# Shaping a nanobody against a D-alanyl-D-alanine carboxypeptidase

A tryptophan, with its broad, flat ring, sits in a loop of our target, a D-alanyl-D-alanine carboxypeptidase from Deinococci, just ahead of a helix carrying two more. The binder is a 113-residue nanobody. All structures and outcomes here come from computation, and none has been checked in the laboratory.

Target sequence: MTEPKKNKDLAALFPECRVAVEAWLKQARATFPQFNINVSETRRTKERQEWLYAQGRTRPGPVVTYTLDSRHRAGLAVDLVVTRKLTPFKAEWDWRVWRAIYKAVPPEKYGLRPLDFEMVHLELINSDAILARRPAGLVIT

Starting nanobody: EVQLVESGGGVVQPGGSLRLSCVASRIGYSPFRMAWYRQTPGNQRDWLATISVFGGTIYADSVKGRFTVSRDNAKNTVYLQMNSLRPEDTALYYCRDNPGNYWGQGTLVTVSS

Modelled complex:
């Protein structure tokens, strides 16, 4: 069927995650003016996560996710996209460029971490504790 | 253009082992993730295992415990160690970068007595 709609809105994030991501983005953009560093996805619905999970299983293409219980469903993670200002339509996939960005502006100083399977993905370091505590304002979609 | 070259396929008896290799031949190529797939005639390619640039691994249930994926980033090489092979493991085995669009040509594994 049709791919469920992507959400790029930072307002869809759990508040602590939004604050952390906004602070990290501000510093990363200031440090690398030669890059466009943008959010490509925030919150996912269950339906969108299921659609992504099906790729490489019941839908064609490579496998892109290994879980139905993504941090994106709770608003605890973002995916990023980086392009160079000189080639703004070409996403940067070289992990060494991503490592250099994260070395210069460590997400850990902001309470965030990249996923070891996906460097474009930043999530709150304490996301397991937040999911267990289920604080007011946490919505799982 | 990136070239992925699989090797190490062959004929082996049930219960045997093989080690497959996948070499990326472009200087500077370094994908986030590499994955192994296999294909039998008339079927879609089935995902088997994925390894990240940092060494994290995940396996399909059908091969968990029998197959092990590893990588050597200095050699741009990914390996698939296949143990306890069964006739149903007979297939053409492919590696693929992920999220890129590069496939290798495949290496044939035949498990028969």
């Amino acid at each position: 069927m049709t791919e469920p709609k992507k959400n790029k809105d930072l307002a869809a994030l759990f508040p602590e995650c939004r604050v952390a991501v906004e602070a990290w983005l501000k510093q990363a953009r200031a440090t690398f003016p030669q890059f466009n560093i943008n959010v490509s996805e925030t919150r996912r619905t269950k339906e969108r996560q299921e659609w992504l999970y099906a790729q490489g299983r019941t839908r064609p293409g490579p496998v892109v996710t290994y879980t139905l219980d993504s941090r994106h469903r709770a608003g605890l993670a973002v995916d990023l996209v980086v392009t160079r200002k000189l080639t703004p339509f070409k996403a940067e996939w070289d992990w060494r460029v991503w490592r250099a960005i994260y070395k210069a502006v460590p997400p850990e100083k902001y309470g965030l971490r990249p996923l070891d399977f996906e460097m474009v993905h930043l999530e709150l370091i304490n996301s397991d504790a937040i999911l267990a505590r289920r604080p007011a304002g946490l919505v799982i979609t | 253009e990136v070239q992925l070259v699989e090797s190490g396929g062959g004929v082996v008896q049930p219960g045997g082992s093989l080690r497959l290799s996948c070499v990326a031949s472009r200087i500077g190529y370094s994908p986030f993730r590499m994955a192994w797939y296999r294909q039998t005639p008339g079927n879609q390619r089935d995902w088997l295992a994925t390894i990240s640039v940092f060494g994290g691994t995940i396996y399909a249930d059908s091969v968990k415990g029998r197959f092990t994926v590893s990588r050597d980033n200095a050699k741009n090489t990914v390996y698939l160690q296949m143990n306890s092979l069964r006739p149903e493991d007979t297939a053409l085995y492919y590696c693929r970068d992920n999220p890129g669009n590069y496939w290798g040509q495949g290496t044939l594994v035949t498990v028969s007595s």

Numbering runs sequentially along each chain rather than following an antibody scheme. Every edit is to the binder, and each step is compared with the template, the best design so far.

## Step 1: S52→D and R96→T

With S52→D in CDR2 and R96→T in CDR3, the nanobody is predicted to bind worse. Both edits shift its charge toward negative, but neither version settles into a reliable pose, so contacts cannot explain the difference. The starting design remains the template.

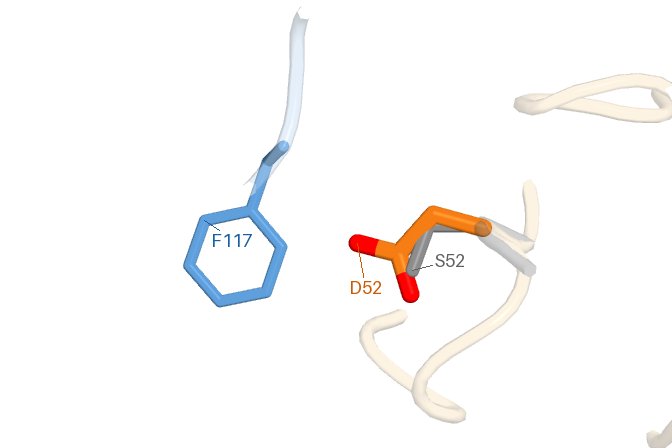
S52→D near target F117, with the old binder overlaid on the new pose, the old side chain in gray, the new in orange and target residues in blue. Dashes in these pictures mark polar contacts in a single prediction; some don't hold up in repeat predictions, and the text doesn't count them.

## Step 2: S30→A, F32→M, G56→A and I58→K

This step combines S30→A and F32→M in CDR1 with G56→A and I58→K in CDR2. Predicted binding is better, and the variant becomes the template.

A defined pose now appears. Binder A30 rests against target W95 and R96, and its backbone hydrogen-bonds to D94 and the backbone of W95. Binder M32 nestles among target W93, W95, W98, M119 and V120, where a flexible, nonpolar chain may fit more easily than a rigid ring. In CDR2, A56 meets target F117, while K58 lies against Y66 and F117. No single edit can claim the gain.

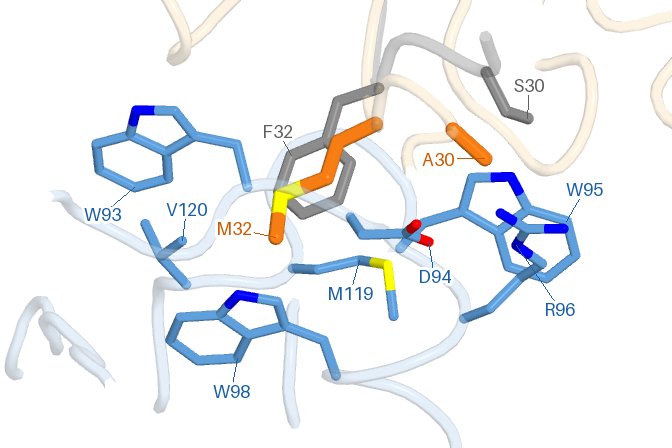
F32→M and S30→A with target W93, D94, W95, R96, W98, M119 and V120.

## Step 3: Y29→M and P99→Y

Making Y29→M in CDR1 and P99→Y in CDR3 leaves predicted binding far worse. In the template, both positions lean on target W93, and Y29 also meets D94. The variant has no dependable pose, perhaps because it disturbs the packing around that tryptophan in two places. Neither edit is kept.

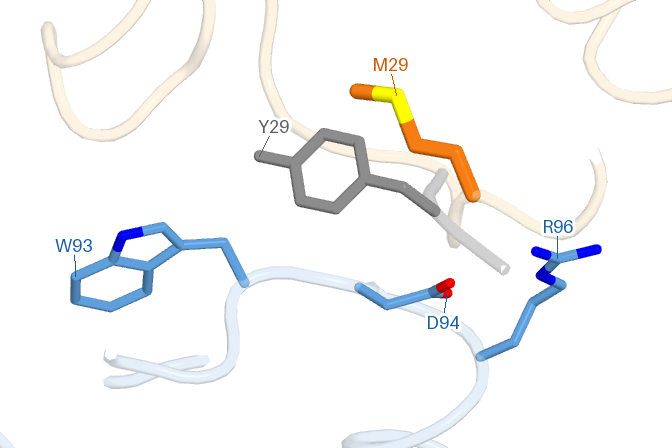
Y29→M overlaid on the template's pose, near target W93, D94 and R96.

## Step 4: R26→K and G28→S

The CDR1 edits R26→K and G28→S leave predicted binding essentially unchanged. Binder R26 lies near the like charge of target K90, whereas K26 makes no lasting contact. G28 grazes target D94 and R96, and S28 only D94. Both positions seem peripheral, and the template stays.

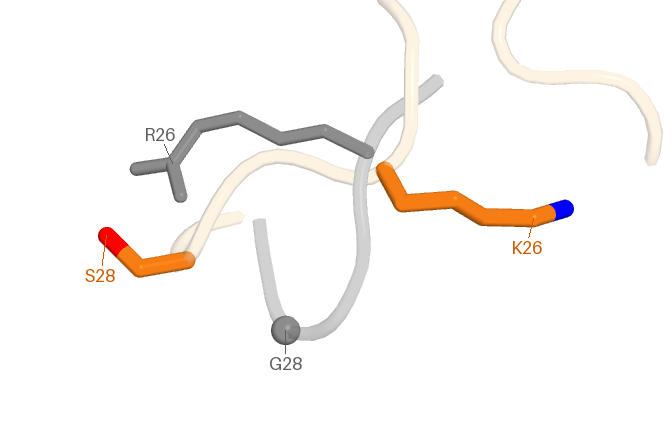
G28→S and R26→K, with no target residue close enough to draw.

## Step 5: A30→S and P99→M

A variant carrying A30→S and P99→M is predicted to bind worse and is set aside. The template's A30 adjoins target D94, W95 and R96, and its P99 touches W93. With a more polar residue at 30 and a more flexible one at 99, the pose becomes uncertain, and the two effects cannot be separated.

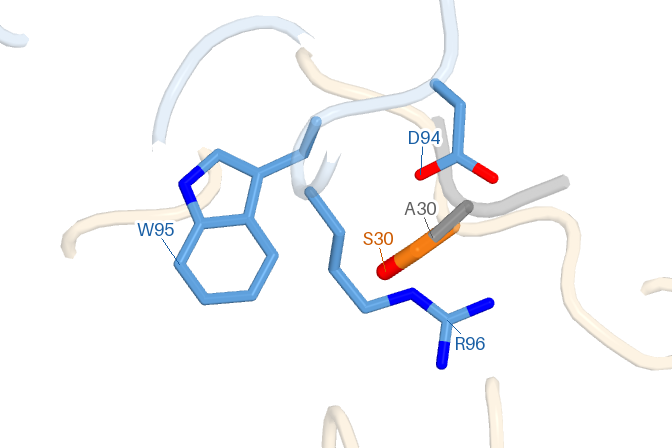
A30→S beside target D94, W95 and R96.

## Step 6: Y29→D and F54→W

Predicted binding is far worse after Y29→D and the CDR2 edit F54→W, so both are dropped. No reliable pose remains. Aspartate removes the ring that lies against target W93 and could put a negative charge beside D94. Tryptophan may also be too bulky where binder F54 meets target D116 and M119.

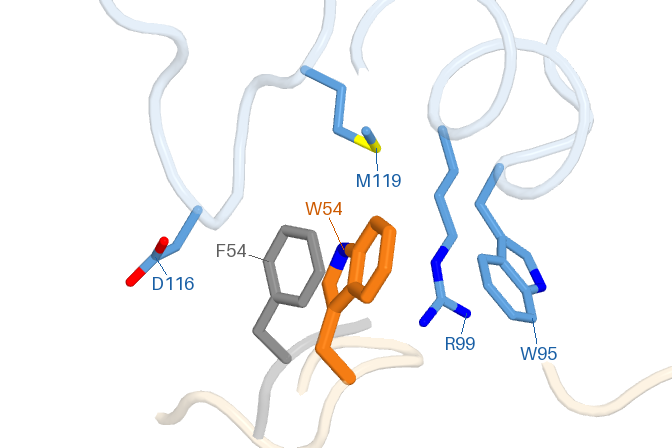
F54→W with target W95, R99, D116 and M119.

## Step 7: T57→V and P99→M

Pairing T57→V in CDR2 with P99→M gives a design predicted to bind better, which becomes the template. Position 57 only brushes target F117 before and after. Binder M99 keeps proline's contact with target W93, reaches V120 and adds a backbone hydrogen bond to W93. Unlike proline, methionine has a backbone NH to donate.

These contacts point toward M99, although T57→V may contribute, and the same methionine did not help alongside A30→S in step 5.

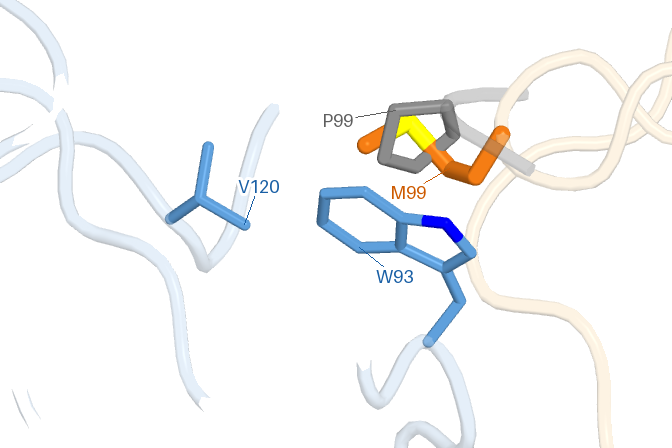
P99→M beside target W93 and V120.

## Step 8: A30→L, M32→F, K58→H and M99→P

Together, A30→L, M32→F, K58→H and M99→P are predicted to make binding far worse, and the template stands. The variant cannot be placed with confidence. Leucine may crowd the backbone hydrogen bonds at binder position 30, and phenylalanine may fit poorly among the target's tryptophans. Histidine shortens the side chain lying along target Y66 and F117, while proline removes the backbone NH near W93.

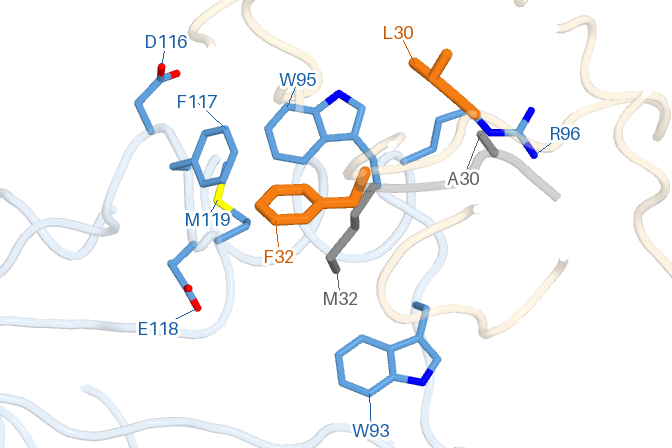
M32→F and A30→L with target W93, W95, R96, D116, F117, E118 and M119.

## Step 9: Y29→I and M32→F

The pair Y29→I and M32→F is also predicted to bind far worse and is discarded. Both template residues touch target W93, with M32 reaching on to W95, W98, M119 and V120. The replacements are hydrophobic, yet the pose is no longer defined, which suggests that shape matters as well as greasiness.

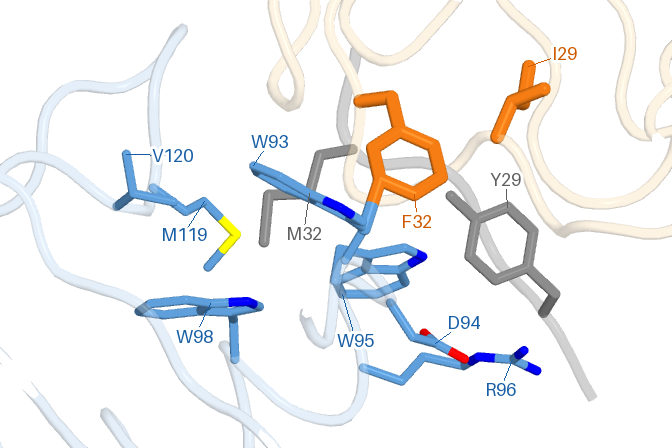
M32→F and Y29→I with target W93, D94, W95, R96, W98, M119 and V120.

## Step 10: A30→S and M99→G

With A30→S and M99→G, predicted binding is worse, so the template is retained. Here the pose survives. Binder S30 preserves alanine's contacts and adds a hydrogen bond to target R96. G99 keeps the backbone bond to target W93 but loses the packing against W93 and V120. That lost nonpolar contact is a plausible cause, though serine may share the blame. An extra hydrogen bond does not guarantee a gain.

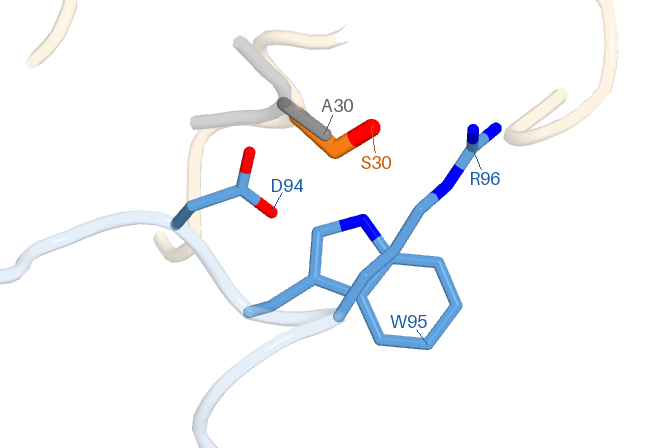
A30→S with target D94, W95 and R96.

## Step 11: Y29→K, S52→D, F54→Y and G100→R

Introducing Y29→K, S52→D, F54→Y and G100→R yields far worse predicted binding, and none is carried forward. The pose is unresolved. Binder S52 normally touches target F117 and hydrogen-bonds to the backbone of D116, an acidic residue that could repel aspartate. The other edits remove a ring beside target W93, add a hydroxyl near M119, and put a large charged group where glycine skims W93.

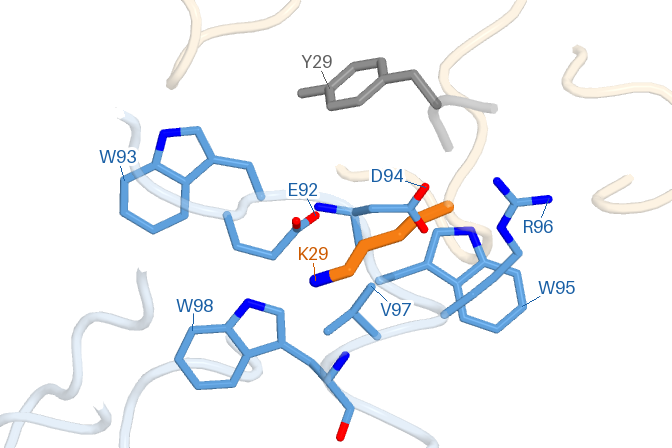
Y29→K overlaid on the template's pose, with target residues E92 through W98.

## Step 12: Y29→N, R33→M, T50→F and M99→L

The design bearing Y29→N, R33→M, T50→F and M99→L is predicted to bind far worse and is not kept. In the template, Y29 and M99 touch target W93, while R33 and T50 touch F117. Phenylalanine cannot reproduce T50's hydroxyl hydrogen bond to target Y66. With both patches altered and no trustworthy pose, the cause stays open.

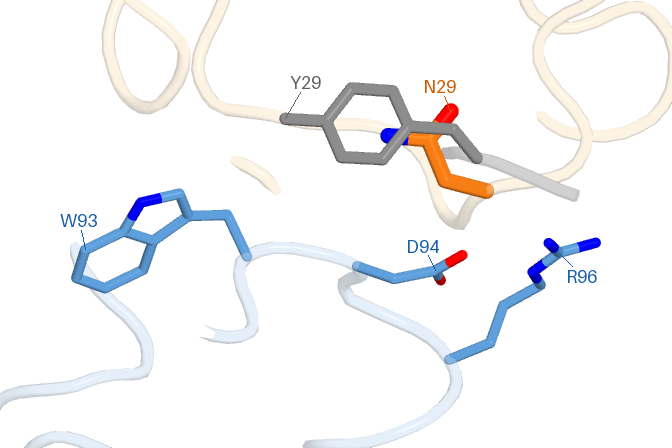
Y29→N overlaid on the template's pose, near target W93, D94 and R96.

## Step 13: Y29→V, S52→N, V53→M and K58→V

For Y29→V, S52→N, V53→M and K58→V, the prediction is far worse binding, leaving the template in place. No clear pose emerges. The short valines may fail to cover target W93 from position 29, or Y66 and F117 from 58. Meanwhile, larger residues may crowd the spots where binder S52 meets target F117 and V53 meets W95 and M119.

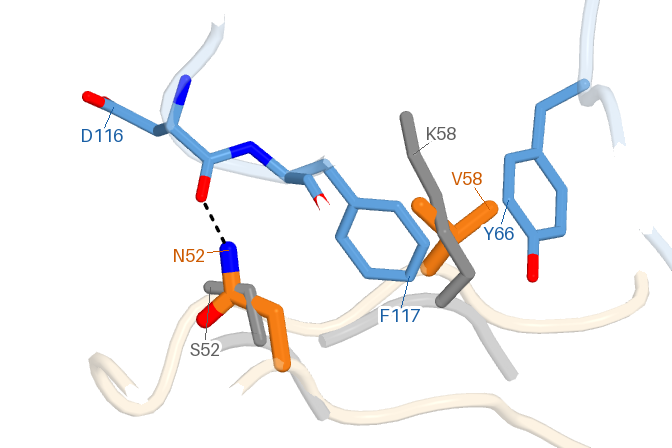
S52→N and K58→V with target Y66, D116 and F117.

## Step 14: Y29→N and A30→L

The neighboring edits Y29→N and A30→L produce a variant predicted to bind far worse, again without a settled pose. Asparagine offers target W93 less surface than tyrosine, and leucine may push the binder's backbone away from D94 and W95. Both edits are dropped.

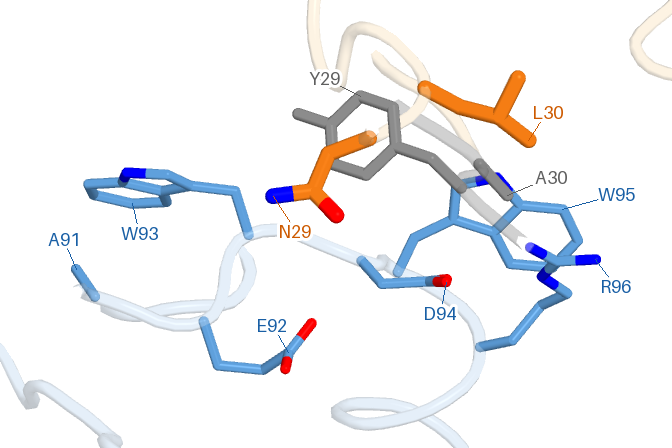
A30→L and Y29→N with target residues A91 through R96.

## Step 15: R33→N and G100→S

With R33→N in CDR1 and G100→S in CDR3, the nanobody is predicted to bind far better, and both edits are kept. Binder R33 simply rests against target F117, whereas N33 hydrogen-bonds to its backbone. Binder T50 also gains packing against target Y66, so the shorter, neutral amide may let the surfaces sit closer. Position 100 only grazes target W93 either way. The contacts favor N33 as the explanation, but it is never tested alone.

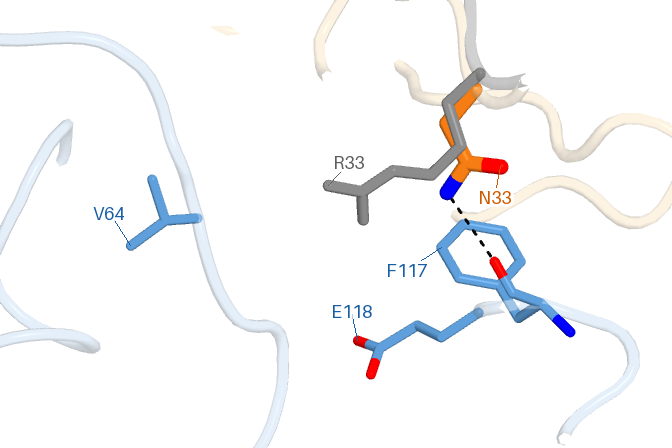
R33→N near target V64, F117 and E118.

## What this target wants from a binder

The step 15 design is the best overall, with a confidently modelled interface and far better predicted binding than the start. It carries S30→A, F32→M, R33→N, G56→A, T57→V, I58→K, P99→M and G100→S.

Final nanobody: EVQLVESGGGVVQPGGSLRLSCVASRIGYAPMNMAWYRQTPGNQRDWLATISVFGAVKYADSVKGRFTVSRDNAKNTVYLQMNSLRPEDTALYYCRDNMSNYWGQGTLVTVSS

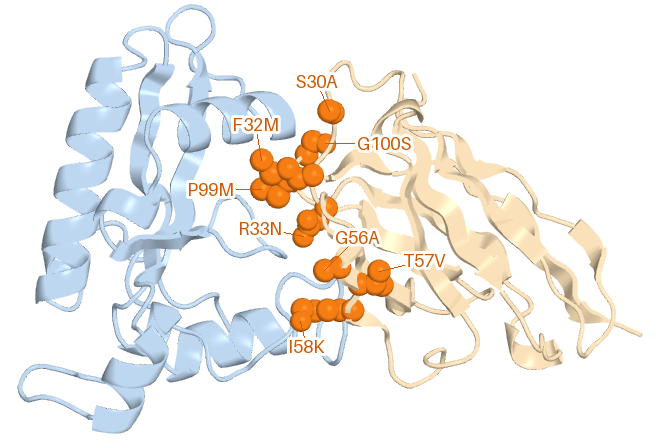
The final complex, with the target in pale blue, the binder in pale orange and side chains that differ from the start as orange spheres.

Around target W93, W95 and W98, the predictions favor tyrosine at binder position 29, a small alanine at 30 that allows backbone hydrogen bonding, and flexible, nonpolar methionines at 32 and 99. Binder V53 and F54 extend this packing to target M119.

Around target F117 and Y66, they favor compact polar residues, N33, T50 and S52, alongside the long chain of K58. Binder Y37, Q44, W47 and R96 meet the target's loop from P60 to Y66, though only R96 is ever varied.

The predictions argue against replacing binder Y29, adding bulk at 30, restoring phenylalanine at 32, placing aspartate at 52 or trimming 99 to glycine. Since every edit comes with others, these cautions are inferences from combinations.